The starting design is an antibody Fv modelled against a TIGR02391 family protein from Actinomycetes, possibly a single domain of it. All structures here are computed, and each effect reflects how a predicted interface is rated, not a measurement.

Target sequence: MVQGVGKIDPIANWASITDPKPVVEPDNVLGACDQILGRLEAMVAKAEAEAISLVGVEGMHPVVWGAAGRLWRDGHFRHAVAAAAESLVAALKARTGRNDVAETALWQEVFSERAPAPGKPRLRWPGPSNDREVKTMNDGLRQFAPGVQMTIRNSAAHGTAELEEQAALERLAALSLLASWVDDCELAMAPPADGVSP

Starting design: VH: EVQLQQSGPELVQPGASVKISCKTSGYPPNEPNVHWVKQSHGKSLEWIGGIKGFFGSTSYKQSFKDKATLTVDKSSSTAYMELNSLTSEDSAVYYCATFRSLYWGQGTLVTVSA VL: DILLTQSPAILSVSPGERVSFSCRASQSVGSNLHWFQQRINGSPRLLIEYASNLVSGIPSRFSGSGSGTDFTLTINSVESEDIADYYCQQRRSYPVTFGSGTKLEIK

Predicted structure:
């Protein structure tokens, strides 16, 4: 039973691997081959993980990736996050017809527990309001959506510091999730106040 | 009151394509969030896929992914399903319905002649 | 895919009787199970949404119960207009699936 075999660093011991050995021992040759195979297997696993990660980023919600994609590929990660966040709130404004309130307030209003009113549509998770899962999603979105606006969107738009790729990925994922959930919501509207038929 | 009005029956030859319309009226305009259901004669209902009208995001049952294409025209509040490469196995009534299935279209009979 | 198994395939009852329809899911759907009526040559009509919520305009003789994997639709006093096929549907997981249906006949 050989202890410590995993502590041998093939790079640090390169000379011992490449030099002729005084006694030809089949186990020494097999040991070197095993280490080389282990390195090749790790390199393959890393390449596969990196390929999967790249596909995952491009699979984000179109509102997010359509705005972020070019900036992301060019390595402008903070700007990619800012563009995605701006695209998402612009989509909310377009969907609701609302350009009259601050963006955080708009997120708060659309998910408010108040019923829709003329000019004040709501977003609602699909299903009856008395269903526990529907209530949980509505309550959660009422907190999450303004939170995303306040933390991710505002800081990305006003900051000057570079944003690391991993941190930017996490922010894009949060924006993408919010976009997907907004997409799943139904738009609840009141009838027109003046009673004019279309 | 929400209403879904589908296009009329289709009699088509094998290998052809057909495009079925589903016009939504009522609330809310420009967001025809619908899904499509197939019902072959004497059989149960089979979900084909759905489309969320605001961004046109689609989901499909895997068996229909290469058969059906869902689109939406937001300006006319009309959803569409195109079925390609038709065979006799595609002969059925096709329904559109709102996402929660509260409202259904009247159905569109597609007959693929041998 | 979540398989919905409806039993029995056919129910034959007299007017005024209480009847129950069974739907079993192959895995939990929580409360995301819905019941439909389809009369001959008609479109499906939603009766019960989210296991037990009676849809506006549906007669109060219809009710639903259950959660998880076992669900029941009940008509407490069957009327002749209830002759139809009855289907369950789940939307908890994609793809959306339907049961095979139960035909209600009136003697």
């Amino acid at each position: 039973m050989v202890q410590g075999v995993g502590k041998i660093d093939p790079i640090a011991n390169w000379a011992s691997i490449t030099d002729p050995k005084p006694v030809v021992e089949p186990d020494n040759v097999l040991g070197a081959c095993d280490q080389i195979l282990g390195r090749l297997e790790a390199m393959v696993a890393k390449a596969e993980a990196e390929a999967i990660s790249l596909v995952g980023v491009e699979g984000m919600h179109p509102v997010v990736w359509g705005a972020a994609g070019r900036l992301w590929r060019d390595g402008h990660f903070r700007h990619a996050v800012a563009a995605a966040a701006e695209s998402l709130v612009a989509a909310l404004k377009a969907r609701t017809g609302r350009n009259d309130v601050a963006e955080t307030a708009l997120w708060q209003e659309v998910f408010s527990e108040r019923a829709p009113a003329p000019g004040k549509p709501r977003l609602r998770w699909p299903g009856p309001s008395n269903d526990r899962e529907v209530k949980t999603m509505n309550d959660g979105l009422r907190q999450f959506a303004p939170g995303v606006q306040m933390t991710i969107r505002n800081s990305a738009a006003h900051g000057t510091a570079e944003l690391e790729e991993q941190a930017a990925l996490e922010r894009l994922a949060a924006l993408s999730l919010l976009a997907s959930w907004v997409d799943d919501c139904e738009l609840a509207m009141a009838p027109p106040a003046d009673g004019v038929s279309p | 009151e929400v209403q879904l009005q589908q296009s009329g029956p289709e009699l088509v030859q094998p290998g052809a394509s057909v495009k079925i319309s589903c016009k939504t009226s009522g609330y809310p305009p420009n967001e025809p969030n619908v899904h499509w259901v197939k019902q072959s004669h004497g059989k149960s209902l089979e979900w084909i896929g759905g489309i969320k009208g605001f961004f046109g995001s689609t989901s499909y049952k895997q068996s229909f992914k290469d058969k059906a294409t869902l689109t939406v025209d937001k300006s006319s509040s009309t959803a569409y399903m195109e079925l390609n490469s038709l065979t006799s196995e595609d002969s059925a009534v096709y329904y559109c319905a709102t996402f929660r299935s509260l409202y259904w279209g009247q159905g569109t009979l597609v007959t693929v002649s041998a | 895919d979540i398989l919905l198994t409806q039993s029995p395939a056919i129910l034959s009852v007299s007017p005024g009787e209480r009847v129950s329809f069974s739907c079993r899911a192959s895995q939990s759907v929580g409360s995301n199970l819905h019941w439909f009526q389809q009369r001959i040559n008609g479109s499906p009509r939603l009766l019960i949404e989210y296991a037990s919520n009676l849809v506006s305009g549906i007669p109060s003789r219809f009710s639903g119960s259950g959660s998880g994997t076992d669900f029941t639709l009940t008509i407490n006093s069957v009327e002749s207009e209830d002759i139809a096929d009855y289907y369950c549907q789940q939307r908890r997981s994609y793809p959306v699936t339907f049961g095979s249906g139960t035909k209600l006949e009136i003697k």

HC and LC mark the binder's heavy and light chains, each numbered sequentially rather than by an antibody scheme. Residues without a prefix belong to the target.

HC F54 and HC F55 of CDR-H2 lie against a largely helical surface that includes V63, A91 and R95. Nearby, HC E31 pairs with R95, HC K52 pairs with D184, and HC S57 hydrogen-bonds to D183. CDR-H3 and LC Y50 meet the loop around P126, while LC S31 and LC R92 reach D131 and E133.

## HC R100Y

Can tyrosine replace HC R100, which rests against P126 from CDR-H3 and forms a salt bridge with E186? The mutation is predicted to destabilize the complex severely. No reliable binding arrangement emerges, plausibly because a neutral ring cannot pair with the glutamate's charge.

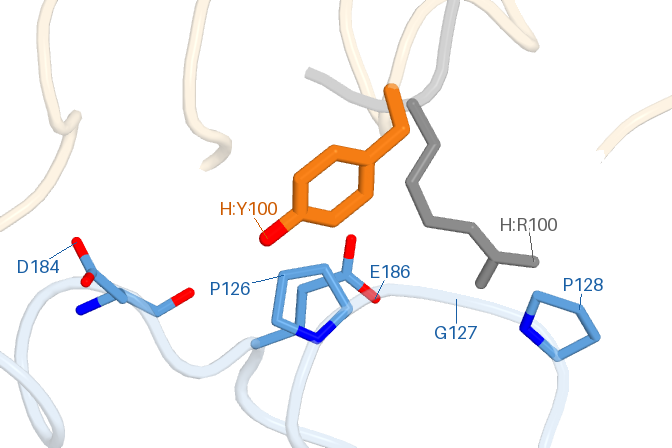
HC R100Y laid onto the parent's pose near P126, D184 and E186, with the old side chain gray, the new one orange and target residues blue. Throughout, dashed lines are the polar contacts of just the one model drawn; a bond that most other predictions lack is treated as absent in the text.

## HC R100H

What about histidine at the same spot between P126 and E186? This design also underperforms badly in silico. Its placement is uncertain, and histidine is probably too short and too seldom charged to sustain the salt bridge.

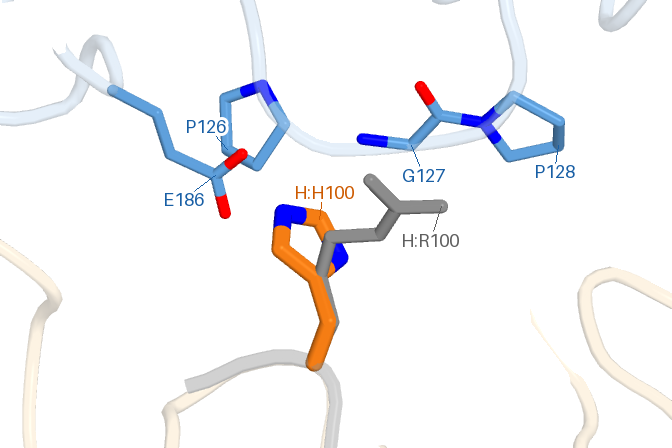
HC R100H laid onto the parent's pose beside P126, G127, P128 and E186.

## LC N53H

LC N53 in CDR-L2 only grazes P128, so what does histidine do there? It is predicted to boost binding, and this design becomes the parent sequence. In a shifted pose, the ring contacts P128, N130 and D131 and hydrogen-bonds to N130, while LC Y50 gains V134. A flat, polar ring seems to suit a loop that mixes proline with polar side chains.

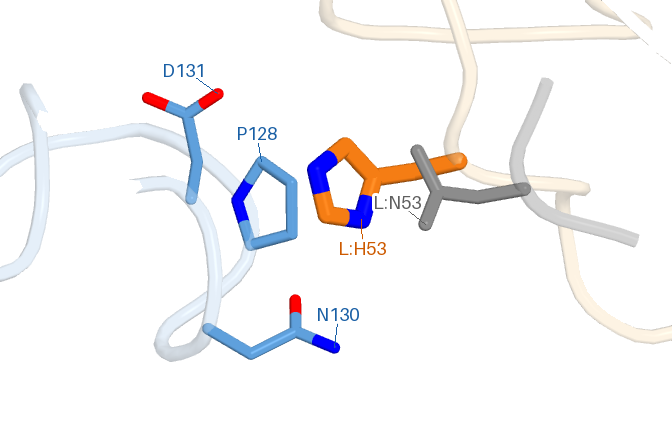
LC N53H with P128, N130 and D131.

## HC R100H with LC H53 present

How does HC R100H fare in the new parent sequence, where the arginine touches P126 and G127 and pairs with E186? It is computed to be unfavorable. The binder settles in a shifted pose with HC K52 against D183 and D184, but the histidine merely brushes E186. The lost salt bridge and loop contacts are the likely cost.

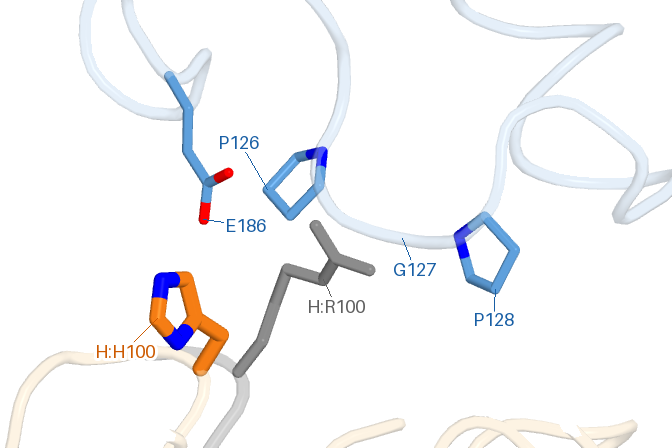
HC R100H with P126, G127, P128 and E186.

## HC F54L

Can leucine stand in for HC F54, which lies against R95? The mutation is predicted to diminish binding. Leucine keeps R95 and adds L123 and V182, but the pose moves, separating LC H53 from N130 and HC E31 from L187. The aromatic ring may hold the binder in a position that serves those other contacts.

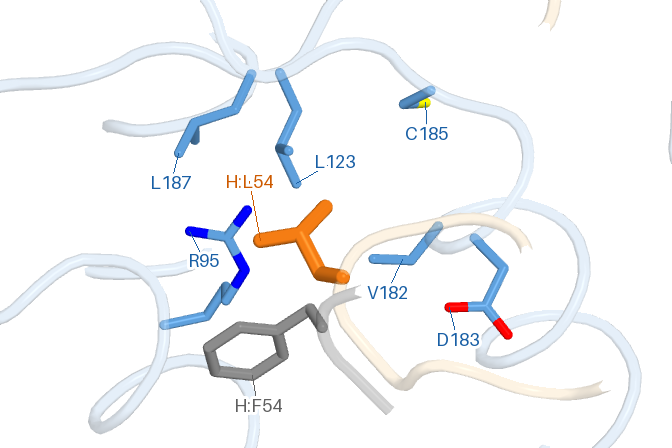
HC F54L near R95, L123, V182 and L187, with the old binder laid onto the new pose.

## HC F55P

What happens when proline replaces HC F55, which covers H61, V63, A91 and D183? The change is predicted to be highly damaging. The binder cannot be placed with confidence, perhaps because proline removes nonpolar bulk and constrains the backbone of CDR-H2.

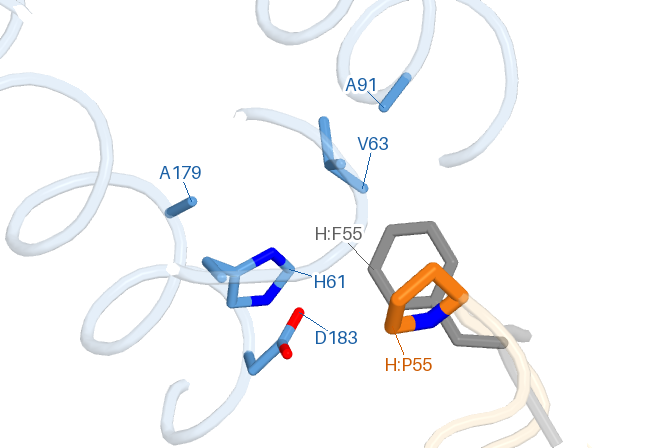
HC F55P with H61, V63, A91, A179 and D183.

## HC S57P + LC S31M + LC R92L

HC S57 hydrogen-bonds to D183, LC S31 does the same with D131, and LC R92 now has no consistent partner. What if all three become nonpolar? The combination is predicted to destabilize the complex greatly, leaving no dependable pose. Losing both hydroxyls that face aspartates is a plausible cause, though no single mutation can be blamed.

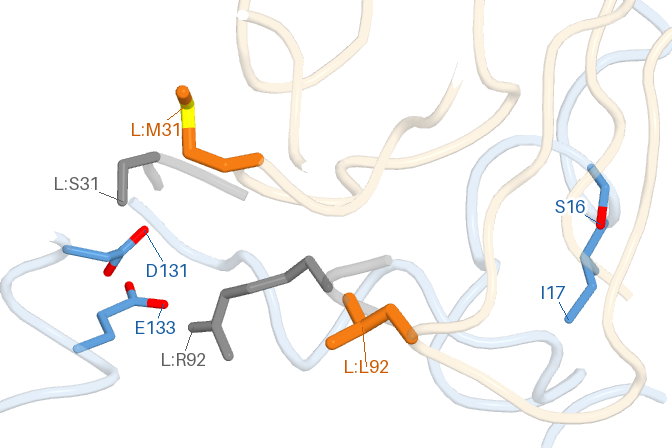
LC R92L and LC S31M with S16, I17, D131 and E133.

## HC P29D

HC P29 in CDR-H1 makes no lasting contact, so does an aspartate there matter? It is predicted to be tolerated, with no clear change, and is not carried forward. The aspartate reaches L187 and HC K52 meets D183, but HC E31 loses L187 and its salt bridge with R95. These shifts may roughly cancel.

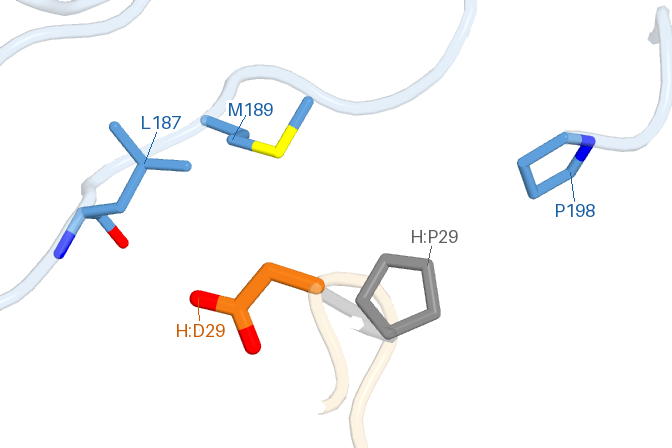
HC P29D with L187, M189 and P198.

## LC S31R

What does arginine do in place of LC S31, the CDR-L1 residue hydrogen-bonded to D131? This design outperforms the parent sequence in silico and replaces it. As the pose adjusts, the arginine lies along D131, R132 and E133, forming a salt bridge with D131 and a backbone hydrogen bond with E133. HC K52 also gains D183. The two acidic neighbors probably outweigh the nearby like charge of R132.

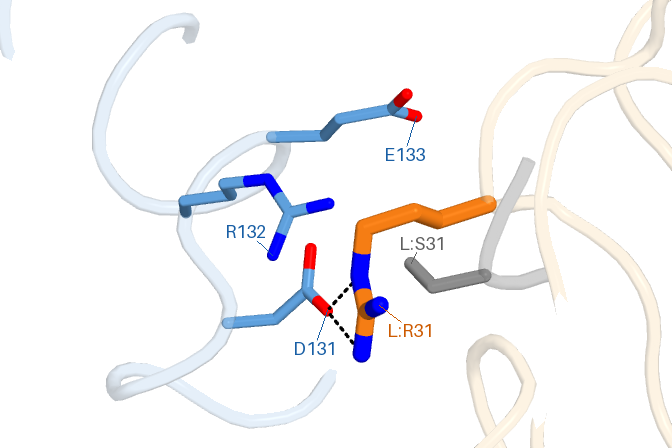
LC S31R with D131, R132 and E133.

## LC H53Q

Can glutamine do the work of LC H53, which touches P128 and now hydrogen-bonds to both N130 and D131? The swap is predicted to diminish binding sharply. Glutamine keeps only P128, and in the altered pose HC F99 and HC R100 lose their hold on the P126 loop. As with the original asparagine, an amide appears to fit this loop less well than the ring.

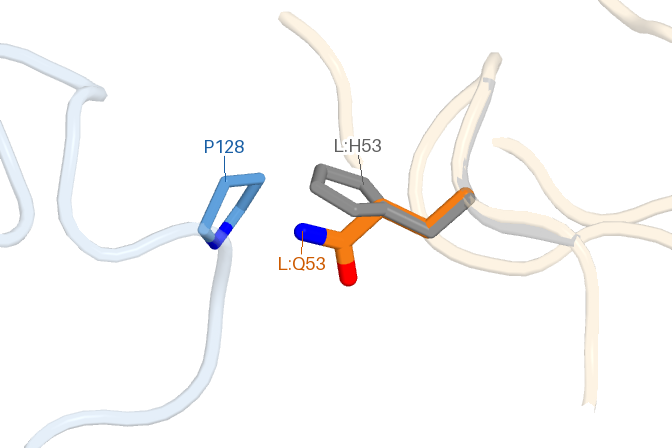
LC H53Q beside P128, with the old binder laid onto the new pose.

## LC E49L

LC E49 is a framework residue in contact with P128. Can leucine take its place? The mutation is computed to be strongly unfavorable, and no trustworthy pose results. One contact with a proline does not explain so large an effect, though the glutamate might help position neighboring binder residues.

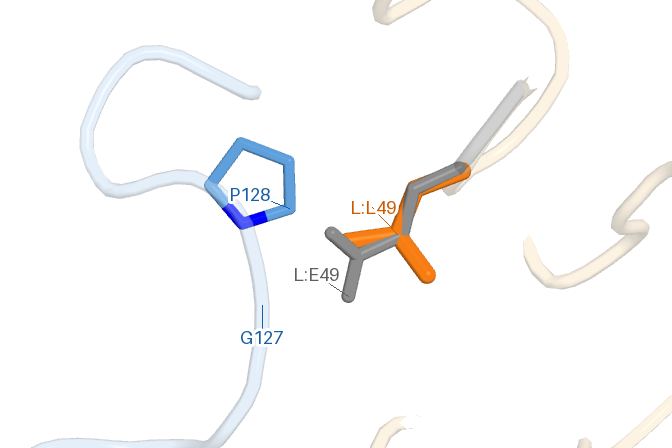
LC E49L laid onto the parent's pose beside G127 and P128.

## HC R100K

How does lysine, also positive, compare with HC R100 against P126, G127 and E186? It underperforms by a wide margin in silico. The binding arrangement becomes uncertain, so charge alone seems insufficient. Arginine's longer reach and flat guanidinium group may let it engage the loop and the glutamate at once.

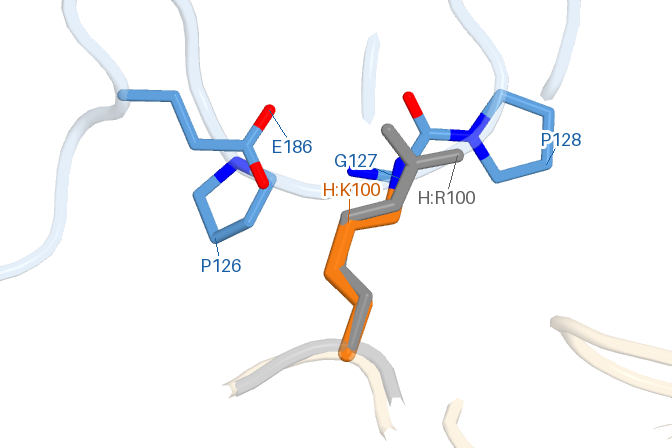
HC R100K laid onto the parent's pose beside P126, G127, P128 and E186.

## HC S57Y

HC S57 offers its hydroxyl to D183, so what if that hydroxyl sits on a tyrosine? This is predicted to be very damaging. No settled pose is found, and the ring is probably too large to keep the hydroxyl near D183 without crowding the site.

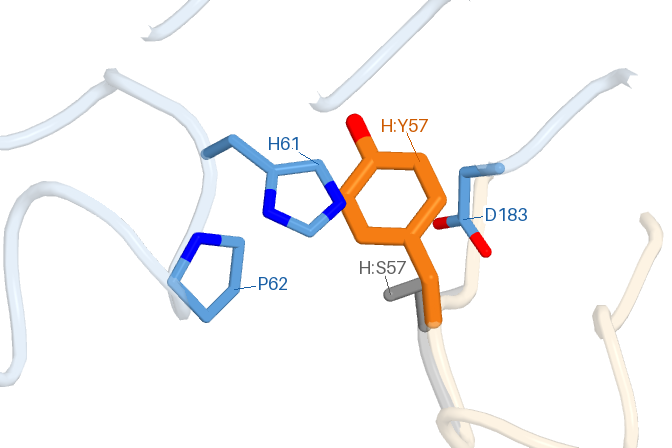
HC S57Y laid onto the parent's pose near H61, P62 and D183.

## HC E31D + HC V34M + HC S57T

HC E31 pairs with R95 and touches L187, HC V34 has no regular target contact, and HC S57 bonds to D183. What do aspartate, methionine and threonine do in their respective places? Together they are predicted to be advantageous, and all three enter the parent sequence.

Threonine keeps the D183 bond and adds contact with P62, while neither HC D31 nor HC M34 steadily touches the target. In the shifted pose, HC N30 and HC N33 hydrogen-bond to the backbone of L187 and D183, respectively. These gains may more than repay the lost salt bridge, but the credit cannot be assigned to one mutation.

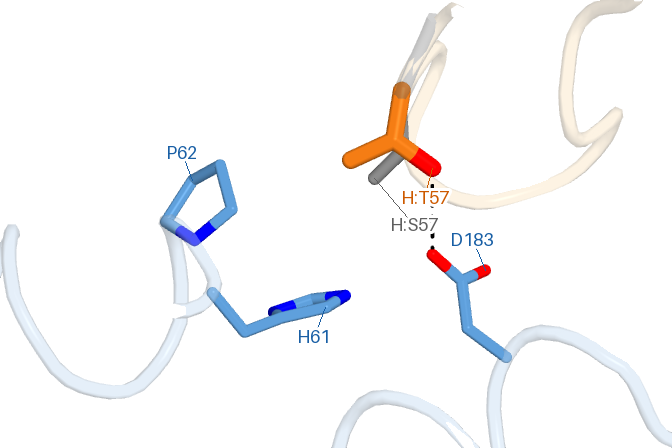
HC S57T with H61, P62 and D183.

## HC F55I

What does isoleucine do in place of HC F55, now against V63, A91 and D183? It is computed to be about neutral, and the parent sequence stays. Isoleucine retains only D183, and the pose shifts. HC Y27 gains a hydrogen bond to the M189 backbone, while the bonds from HC N30 and HC T57 and the HC K52 contact with D184 are lost. The contacts do not fully explain the tie, but an aromatic ring appears dispensable here.

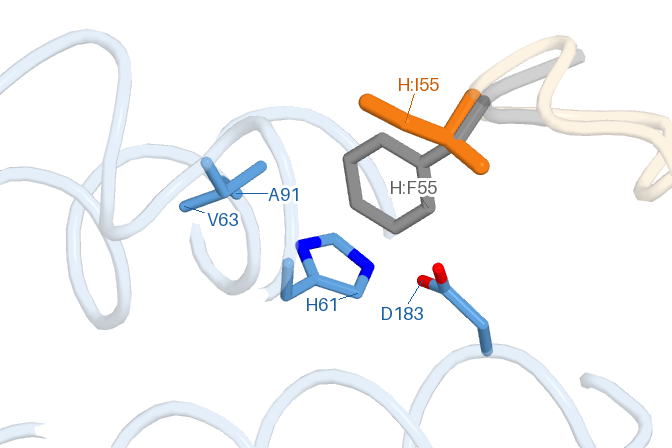
HC F55I with H61, V63, A91 and D183.

## What this target wants

The best design carries LC N53H + LC S31R + HC E31D + HC V34M + HC S57T. It far outperforms the starting design in silico, and its interface is predicted with confidence.

Its sequences: VH: EVQLQQSGPELVQPGASVKISCKTSGYPPNDPNMHWVKQSHGKSLEWIGGIKGFFGTTSYKQSFKDKATLTVDKSSSTAYMELNSLTSEDSAVYYCATFRSLYWGQGTLVTVSA VL: DILLTQSPAILSVSPGERVSFSCRASQSVGRNLHWFQQRINGSPRLLIEYASHLVSGIPSRFSGSGSGTDFTLTINSVESEDIADYYCQQRRSYPVTFGSGTKLEIK

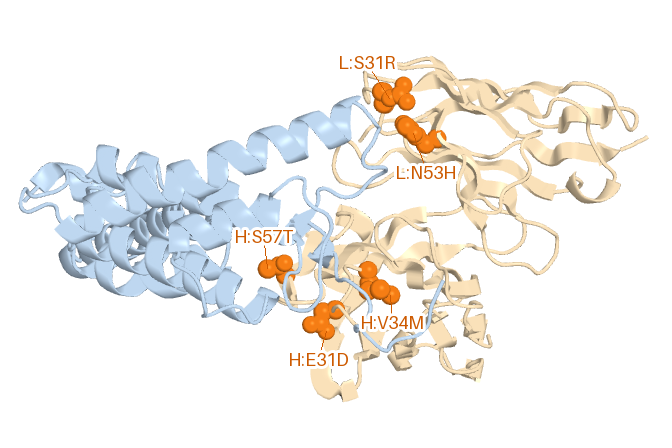
The whole final complex, with the target pale blue, the binder pale orange and side chains that differ from the start as orange spheres.

Along the stretch from P126 to V134, the predictions favor histidine at LC 53 for the loop and arginine at LC 31 for D131. They also favor keeping glutamate at LC 49 and, most consistently, arginine at HC 100 to span the loop and E186. LC Y50 and HC F99 add aromatic contacts, though neither is varied here.

On the helical surface, the predictions favor phenylalanine at HC 54 against R95, a sizable nonpolar residue at HC 55, and a small hydroxyl-bearing one at HC 57 beside D183. HC K52 pairs with D184 and the CDR-H1 asparagines bond to the target's backbone, while the salt bridge to R95 appears expendable.

The computed outcomes argue against tyrosine, histidine or lysine at HC 100, leucine at HC 54 or LC 49, proline at HC 55, tyrosine at HC 57, and glutamine at LC 53.